User: How does a binder grip a helical surface where oily and aromatic side chains lie among charged ones? My target is a RelE/ParE family toxin of a type II toxin-antitoxin system from Hyphomicrobiales.

Target: MGKLHYSRQAREDLFDIWLYVALHHSDALADAIYDRIAERCARLAAHPKLGALRSDIGPEARALVVERWLVLYRVTDYGAQVVRVIDGARDISMIGWNPE

Starting minibinder: SPEVEEKYSSLWNKLKKVVKPEAKSPEELEELAFKEMKMQVEMQIGKRGKKKGMSPEEIEKQIAEVLASREGTEAFVKELLQ

Folding the sequences together gives this model.
């Protein structure tokens, strides 16, 4: 069975998303958004190639779209590693790709 | 404040859910969730300090002071939720 790992940056990204939504909207909405992203990411453990290749970000980079969010991840020998979770409207060329 | 306490409870439950696949007991679940909370607090202190122009040494001192106790860590998180 494959495993899903979140990099330190990805965990920080998710915390920032939860915090922003909880403060500006509600903790119920923050939980729902977090859970939606986490549920989609969880599928990468068994199906690590679900997301499209994004060679423009990095040679191993893949992206999974979850509503307005872009999950940037890579395939690993154990399954998958989520590297970043970012606002899909951002200029991707400005996002650092630094897998941990 | 009741609103902050509700948000804290929601965050705490979220952190437990995040680390649950790695936990082998209810005690380990609580330990891993708190470890995750400390990592997030460390990151937030670093971000705030850099924004304020604090030196790396000042930032590390603040991290050590906040994370010295569970109570201090939890108080910082509740401050973030205000």
């Amino acid at each position: 069975m494959g495993k899903l790992h979140y990099s330190r940056q990805a965990r920080e990204d998710l915390f920032d998303i939860w915090l922003y939504v909880a403060l500006h909207h509600s903790d119920a909405l923050a939980d729902a958004i977090y859970d939606r992203i986490a549920e989609r990411c969880a599928r990468l453990a068994a199906h690590p190639k679900l997301g499209a290749l994004r060679s423009d970000i990095g040679p191993e980079a893949r992206a999974l779209v979850v509503e307005r969010w872009l999950v940037l991840y890579r395939v690993t020998d154990y399954g998958a590693q989520v590297v970043r979770v970012i606002d899909g409207a951002r200029d991707i060329s400005m996002i650092g790709w630094n897998p941990e | 404040s009741p609103e902050v306490e509700e948000k804290y409870s929601s965050l705490w439950n979220k952190l437990k859910k995040v680390v649950k696949p790695e936990a082998k007991s209810p005690e380990e679940l609580e330990e891993l969730a708190f470890k995750e909370m400390k990592m997030q607090v460390e990151m937030q202190i670093g971000k705030r300090g850099k924004k304020k122009g604090m030196s790396p040494e000042e930032i590390e001192k603040q991290i050590a002071e906040v994370l010295a106790s569970r109570e201090g860590t939890e108080a910082f998180v509740k401050e973030l939720l205000q």

Advisor: It has to cover the oily groups without stranding charges away from water or a partner. Every complex discussed here is modelled, and every outcome is a prediction rather than a measurement.

User: What does the binder change E42→M do?

Advisor: E42, on the binder's second helix, forms a salt bridge with target R8. The design scores below the start, which remains the incumbent, the best so far. Methionine only grazes R8 and cannot pair with its charge.

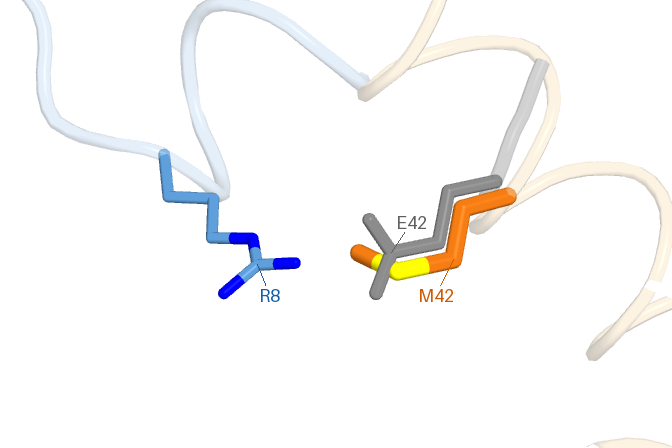
E42→M near target R8, with the old side chain gray, the new one orange and target residues blue. Dashes in these pictures mark polar contacts in a single prediction; the text counts only contacts that most of the models share.

User: And L11→V?

Advisor: L11, on the first helix, rests against target F15 and W18. Computed binding goes down sharply. Valine still meets both rings, but binder K17 loses its salt bridge to target D35, and binder Q44 leaves F15. The shorter, branched side chain may shift how the helices sit.

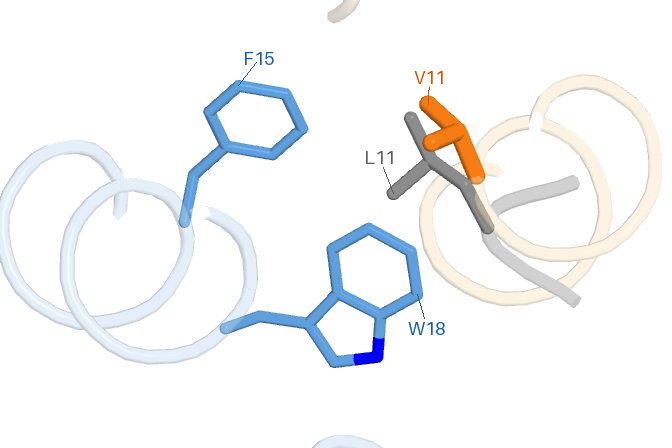
L11→V beside target F15 and W18.

User: What about E36→Q?

Advisor: E36, on the second helix, pairs with target R11. This design scores far below the incumbent and has no reliably predicted binding position. Glutamine is similar in size but neutral, suggesting that the charge matters.

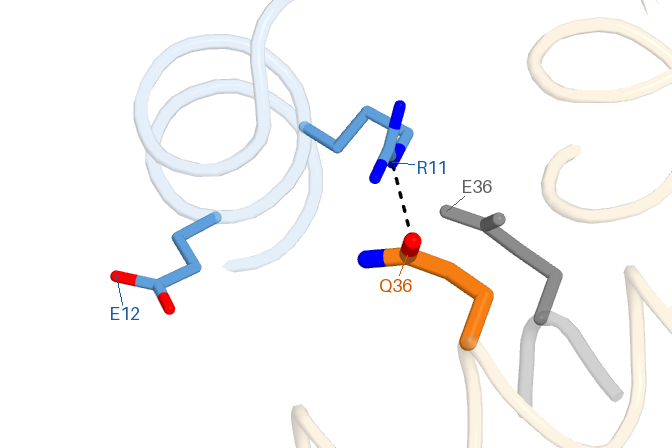
E36→Q with target R11 and E12.

User: How does E6→R fare?

Advisor: E6, on the first helix, puts a negative charge near another, target D27. Computed binding goes up, making this the incumbent. Arginine forms a salt bridge with D27, probably turning repulsion into attraction.

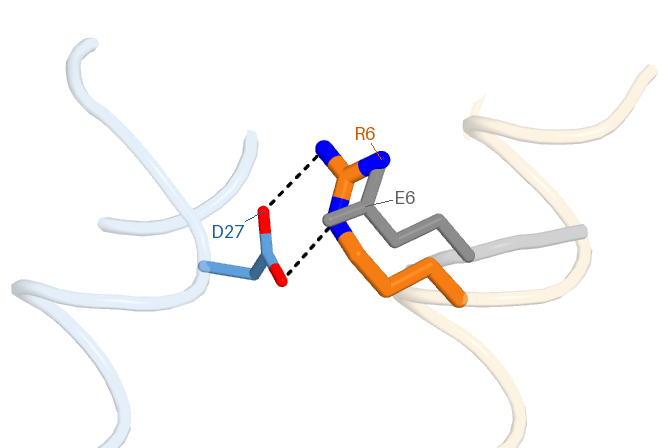
E6→R beside target D27.

User: With R6 in place, what does K7→I do?

Advisor: K7, on the first helix, now hydrogen-bonds to the backbone of target A22 and leans on target D27. The design scores level with the incumbent, so lysine stays. Isoleucine meets target W18, as do binder S10 and K14, while binder L81 loses that ring. These shifts may cancel out.

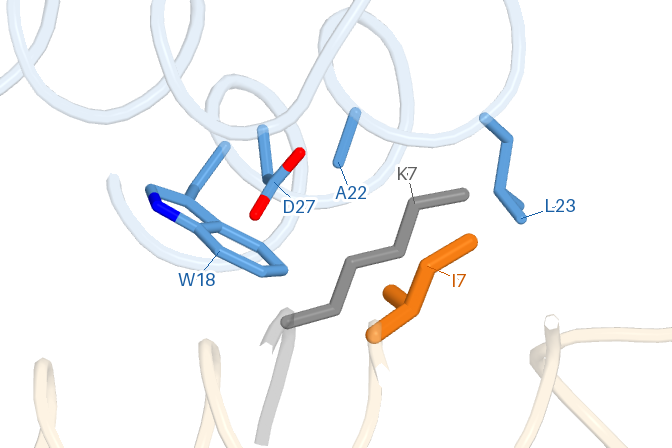
K7→I among target W18, A22, L23 and D27.

User: And S10→T?

Advisor: In the incumbent, S10 on the first helix hydrogen-bonds to target D31. The design scores above it, and T10 is carried forward. Threonine lies against target W18 and D27 and hydrogen-bonds to D27. Its extra methyl group plausibly suits this border between a ring and an acid, adding packing while keeping a hydroxyl.

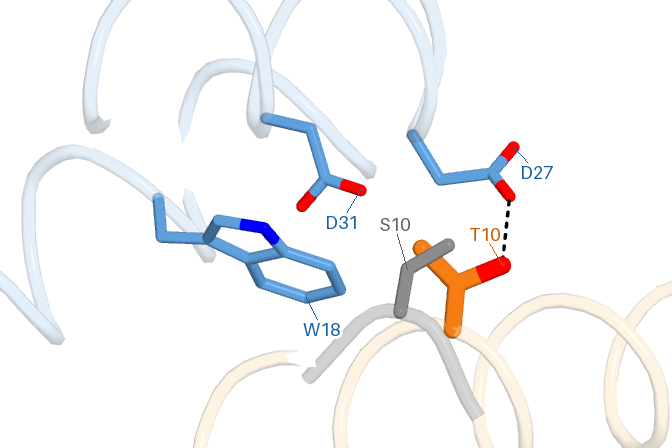
S10→T with target W18, D27 and D31.

User: What happens with M43→Y?

Advisor: M43, on the second helix, contacts target E12. Computed binding goes up, and Y43 joins the incumbent. Tyrosine keeps that contact and also reaches target D16, hydrogen-bonding to it. The likely benefit is a broad packing surface tipped with a donor for the acid.

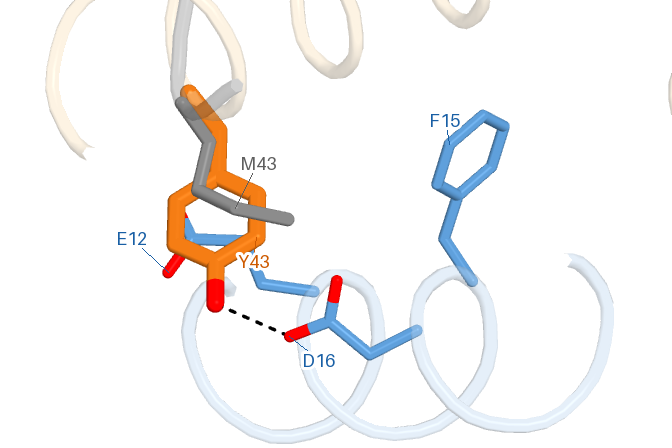
M43→Y with target E12, F15 and D16.

User: And K47→Y?

Advisor: K47, a helical turn further along, makes a salt bridge with target D16. The design scores far below the incumbent, and its placement is uncertain. A neutral ring apparently cannot replace the flexible, positive lysine here.

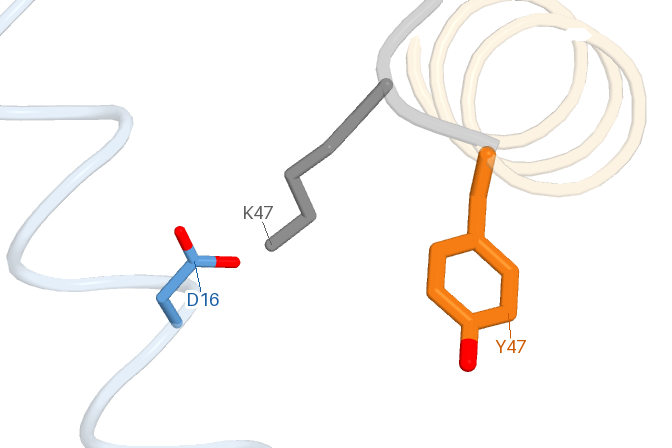
K47→Y near target D16, overlaid on the earlier design's pose.

User: What does L11→I do?

Advisor: L11 still sits against target F15 and W18. Computed binding goes down. Isoleucine touches the same rings, so the contacts alone don't explain it. Like valine, it branches next to the backbone, which may fit this helical position less well.

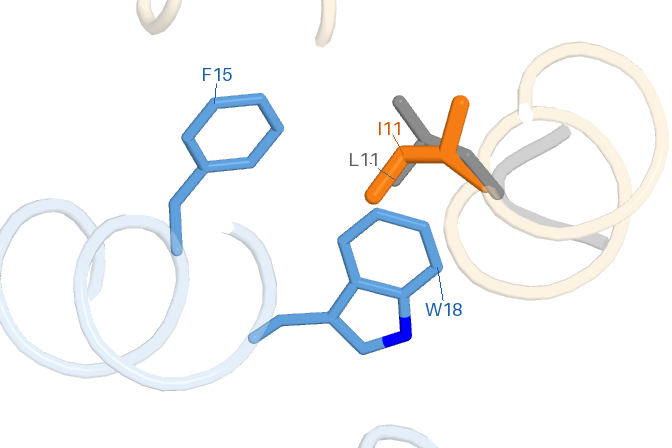
L11→I beside target F15 and W18.

User: How about Q82→M?

Advisor: Q82, at the binder's tail, only brushes target L23. Computed binding is essentially unchanged, and the incumbent stands. Methionine makes equally little contact, so the position seems peripheral.

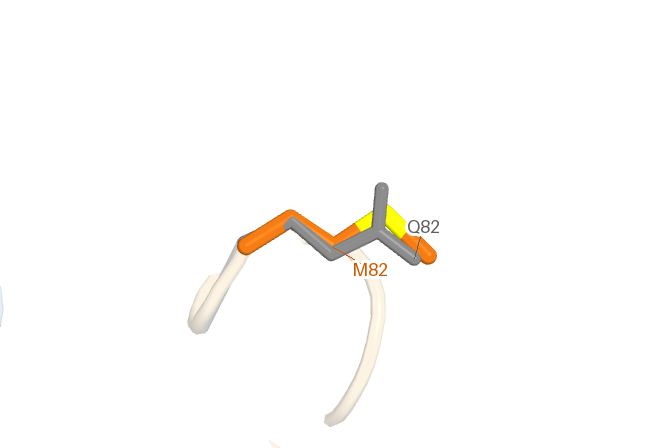
Q82→M, with no target residue close enough to draw.

User: And L11→D?

Advisor: This replaces the leucine against target F15 and W18 with an acid. The design scores far below the incumbent, with no dependable arrangement of the complex. Burying a charge against those rings probably costs too much lost hydration.

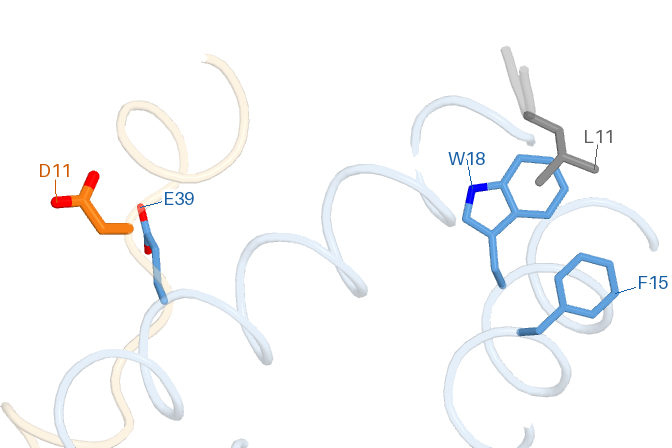
L11→D with target F15, W18 and E39, overlaid on the earlier design's pose.

User: What about L11→F?

Advisor: Here the leucine touching target F15 and W18 becomes aromatic. The design scores about even with the incumbent, so leucine stays. Phenylalanine keeps both contacts and adds target L19. Binder K14 and L15 gain F15, but binder Q44 trades F15 for L19 and binder L81 leaves W18. The site appears to accommodate the ring by rearranging, without net gain.

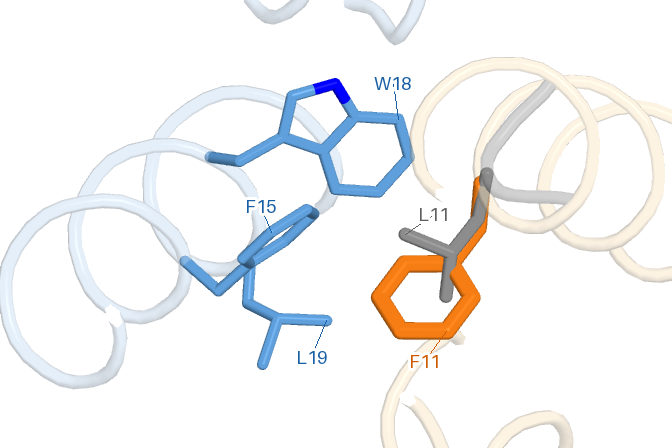
L11→F with target F15, W18 and L19.

User: How does Q44→W fare?

Advisor: Q44, on the second helix, lies against target F15 and hydrogen-bonds to target D16. Computed binding holds steady, and the change is not kept. Tryptophan preserves both interactions and reaches target L19, while binder K14 and L15 meet F15. Its ring NH can stand in for the amide as a donor, but the extra contact brings no evident benefit.

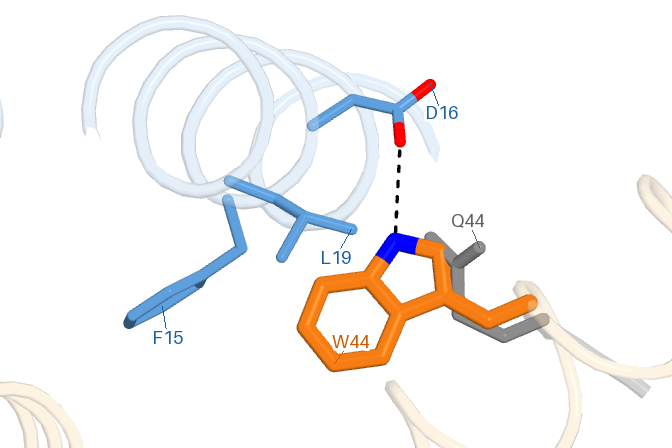
Q44→W with target F15, D16 and L19.

User: What does E42→M do in the present incumbent?

Advisor: E42 still pairs with target R8. Computed binding goes down steeply, and this time the binder's position is unresolved. Losing the salt bridge may contribute, though the contacts don't explain why the drop is larger here.

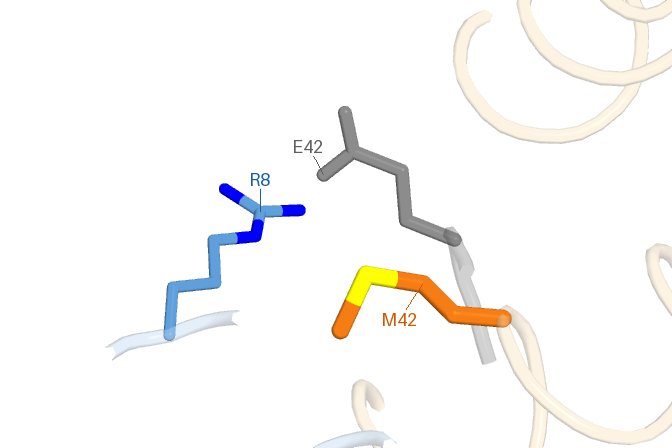
E42→M near target R8, overlaid on the earlier design's pose.

User: And R6→I?

Advisor: R6 holds a salt bridge to target D27. The design scores below the incumbent. Isoleucine hardly reaches D27, and although binder K7 now pairs with that acid, this seems not to make up for the arginine.

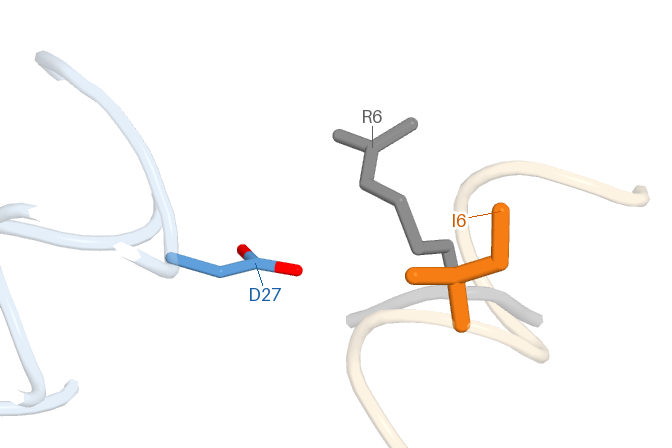
R6→I beside target D27.

User: What about K7→Y?

Advisor: K7 contacts target D27 and the backbone of target A22. Computed binding goes down a long way, and no trustworthy pose emerges. A rigid ring may be hard to fit where the slender lysine lies.

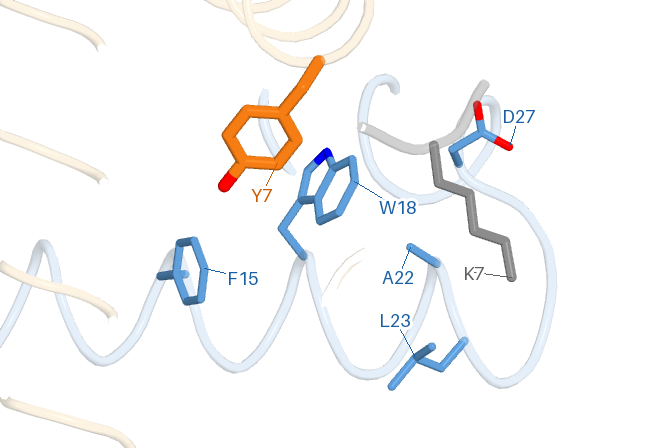
K7→Y with target F15, W18, A22, L23 and D27, overlaid on the earlier design's pose.

User: And L11→N?

Advisor: The leucine against target F15 and W18 becomes a neutral amide. This design scores far below the incumbent and cannot be placed with confidence. Taken with aspartate, it suggests that polarity suits this spot poorly even without charge.

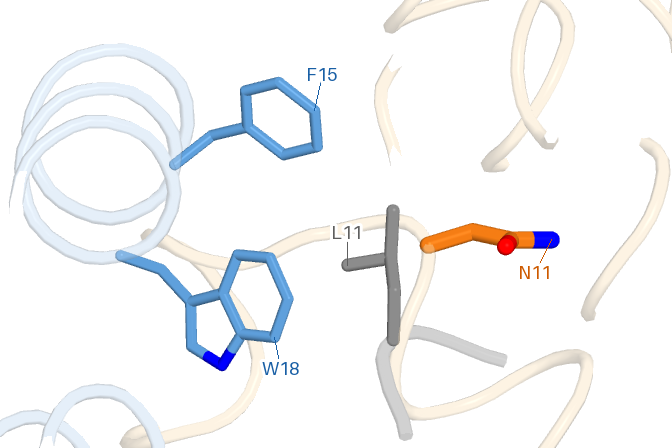
L11→N beside target F15 and W18, overlaid on the earlier design's pose.

User: What happens with E42→T?

Advisor: This replaces the glutamate paired with target R8. The design scores on a par with the incumbent, which stays. Threonine scarcely contacts R8, so the salt bridge looks dispensable. Its loss alone therefore cannot explain the methionine results.

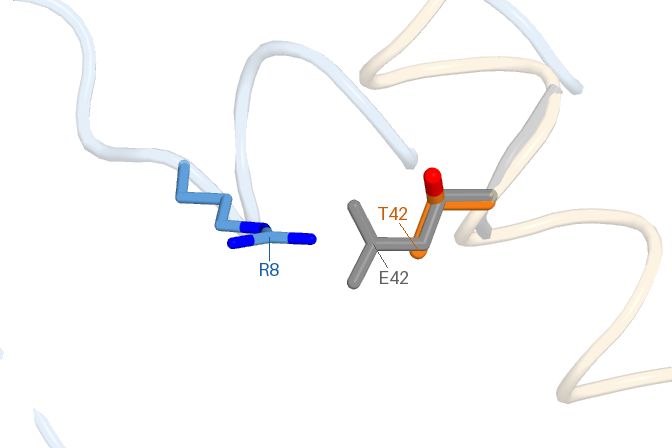
E42→T near target R8.

User: And K7→W?

Advisor: K7 bonds to the backbone of target A22 and rests on target D27. Computed binding goes down sharply. Tryptophan keeps the D27 contact without the hydrogen bond. Since isoleucine also lacks that bond and is tolerated in an earlier incumbent, aromatic bulk is the likelier problem.

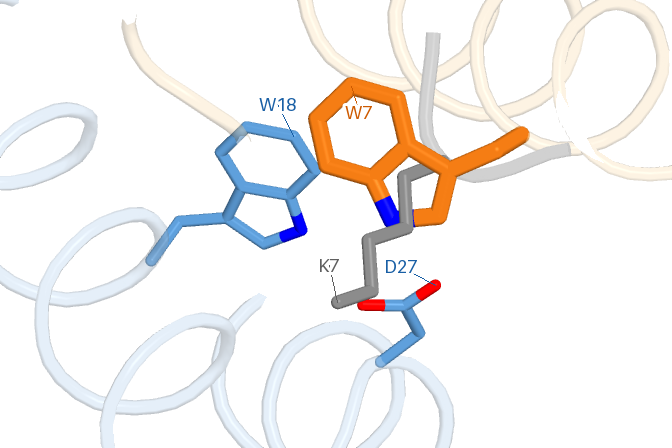
K7→W with target W18 and D27, the old binder overlaid on the new pose.

User: Which design comes out best overall?

Advisor: The one carrying E6→R/S10→T/M43→Y. It scores far above the start, and its interface is confidently predicted.

Its sequence: SPEVERKYSTLWNKLKKVVKPEAKSPEELEELAFKEMKMQVEYQIGKRGKKKGMSPEEIEKQIAEVLASREGTEAFVKELLQ

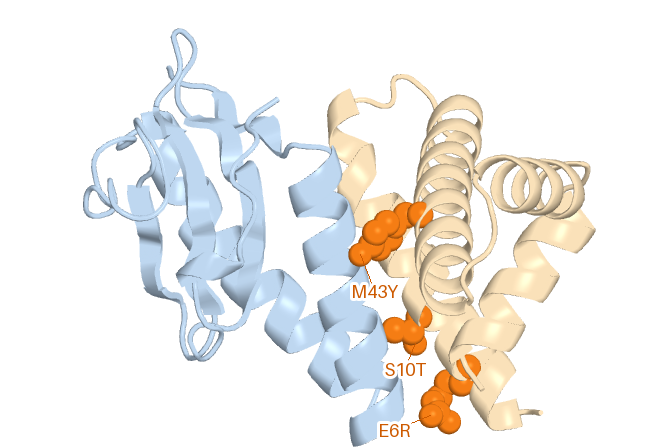
The whole complex, with the target pale blue, the binder pale orange and E6→R/S10→T/M43→Y as orange spheres.

User: So what does this target want from a binder?

Advisor: The predictions favor a hydrophobic center bordered by matched charges and hydrogen bonds. At the center, binder position 11 meets target F15 and W18 best as leucine or phenylalanine. Around it, they favor binder R6 and T10 at target D27, binder Y43 and K47 at target D16, and an acid at binder position 36 facing target R11.

Binder position 44 accepts glutamine or tryptophan, both able to pack and donate a hydrogen bond. Position 42 accepts glutamate or threonine, and position 7 lysine or isoleucine. Binder K14, V18, M39, Q40 and L81 also line the interface, though no change tests them.

On the binder, the predictions argue against polar or beta-branched side chains at 11, aromatic rings at 7, tyrosine at 47, methionine at 42, a neutral amide at 36 and an acid at 6. Extra contact alone does not reliably raise computed binding, so each side chain should match the shape and charge it faces.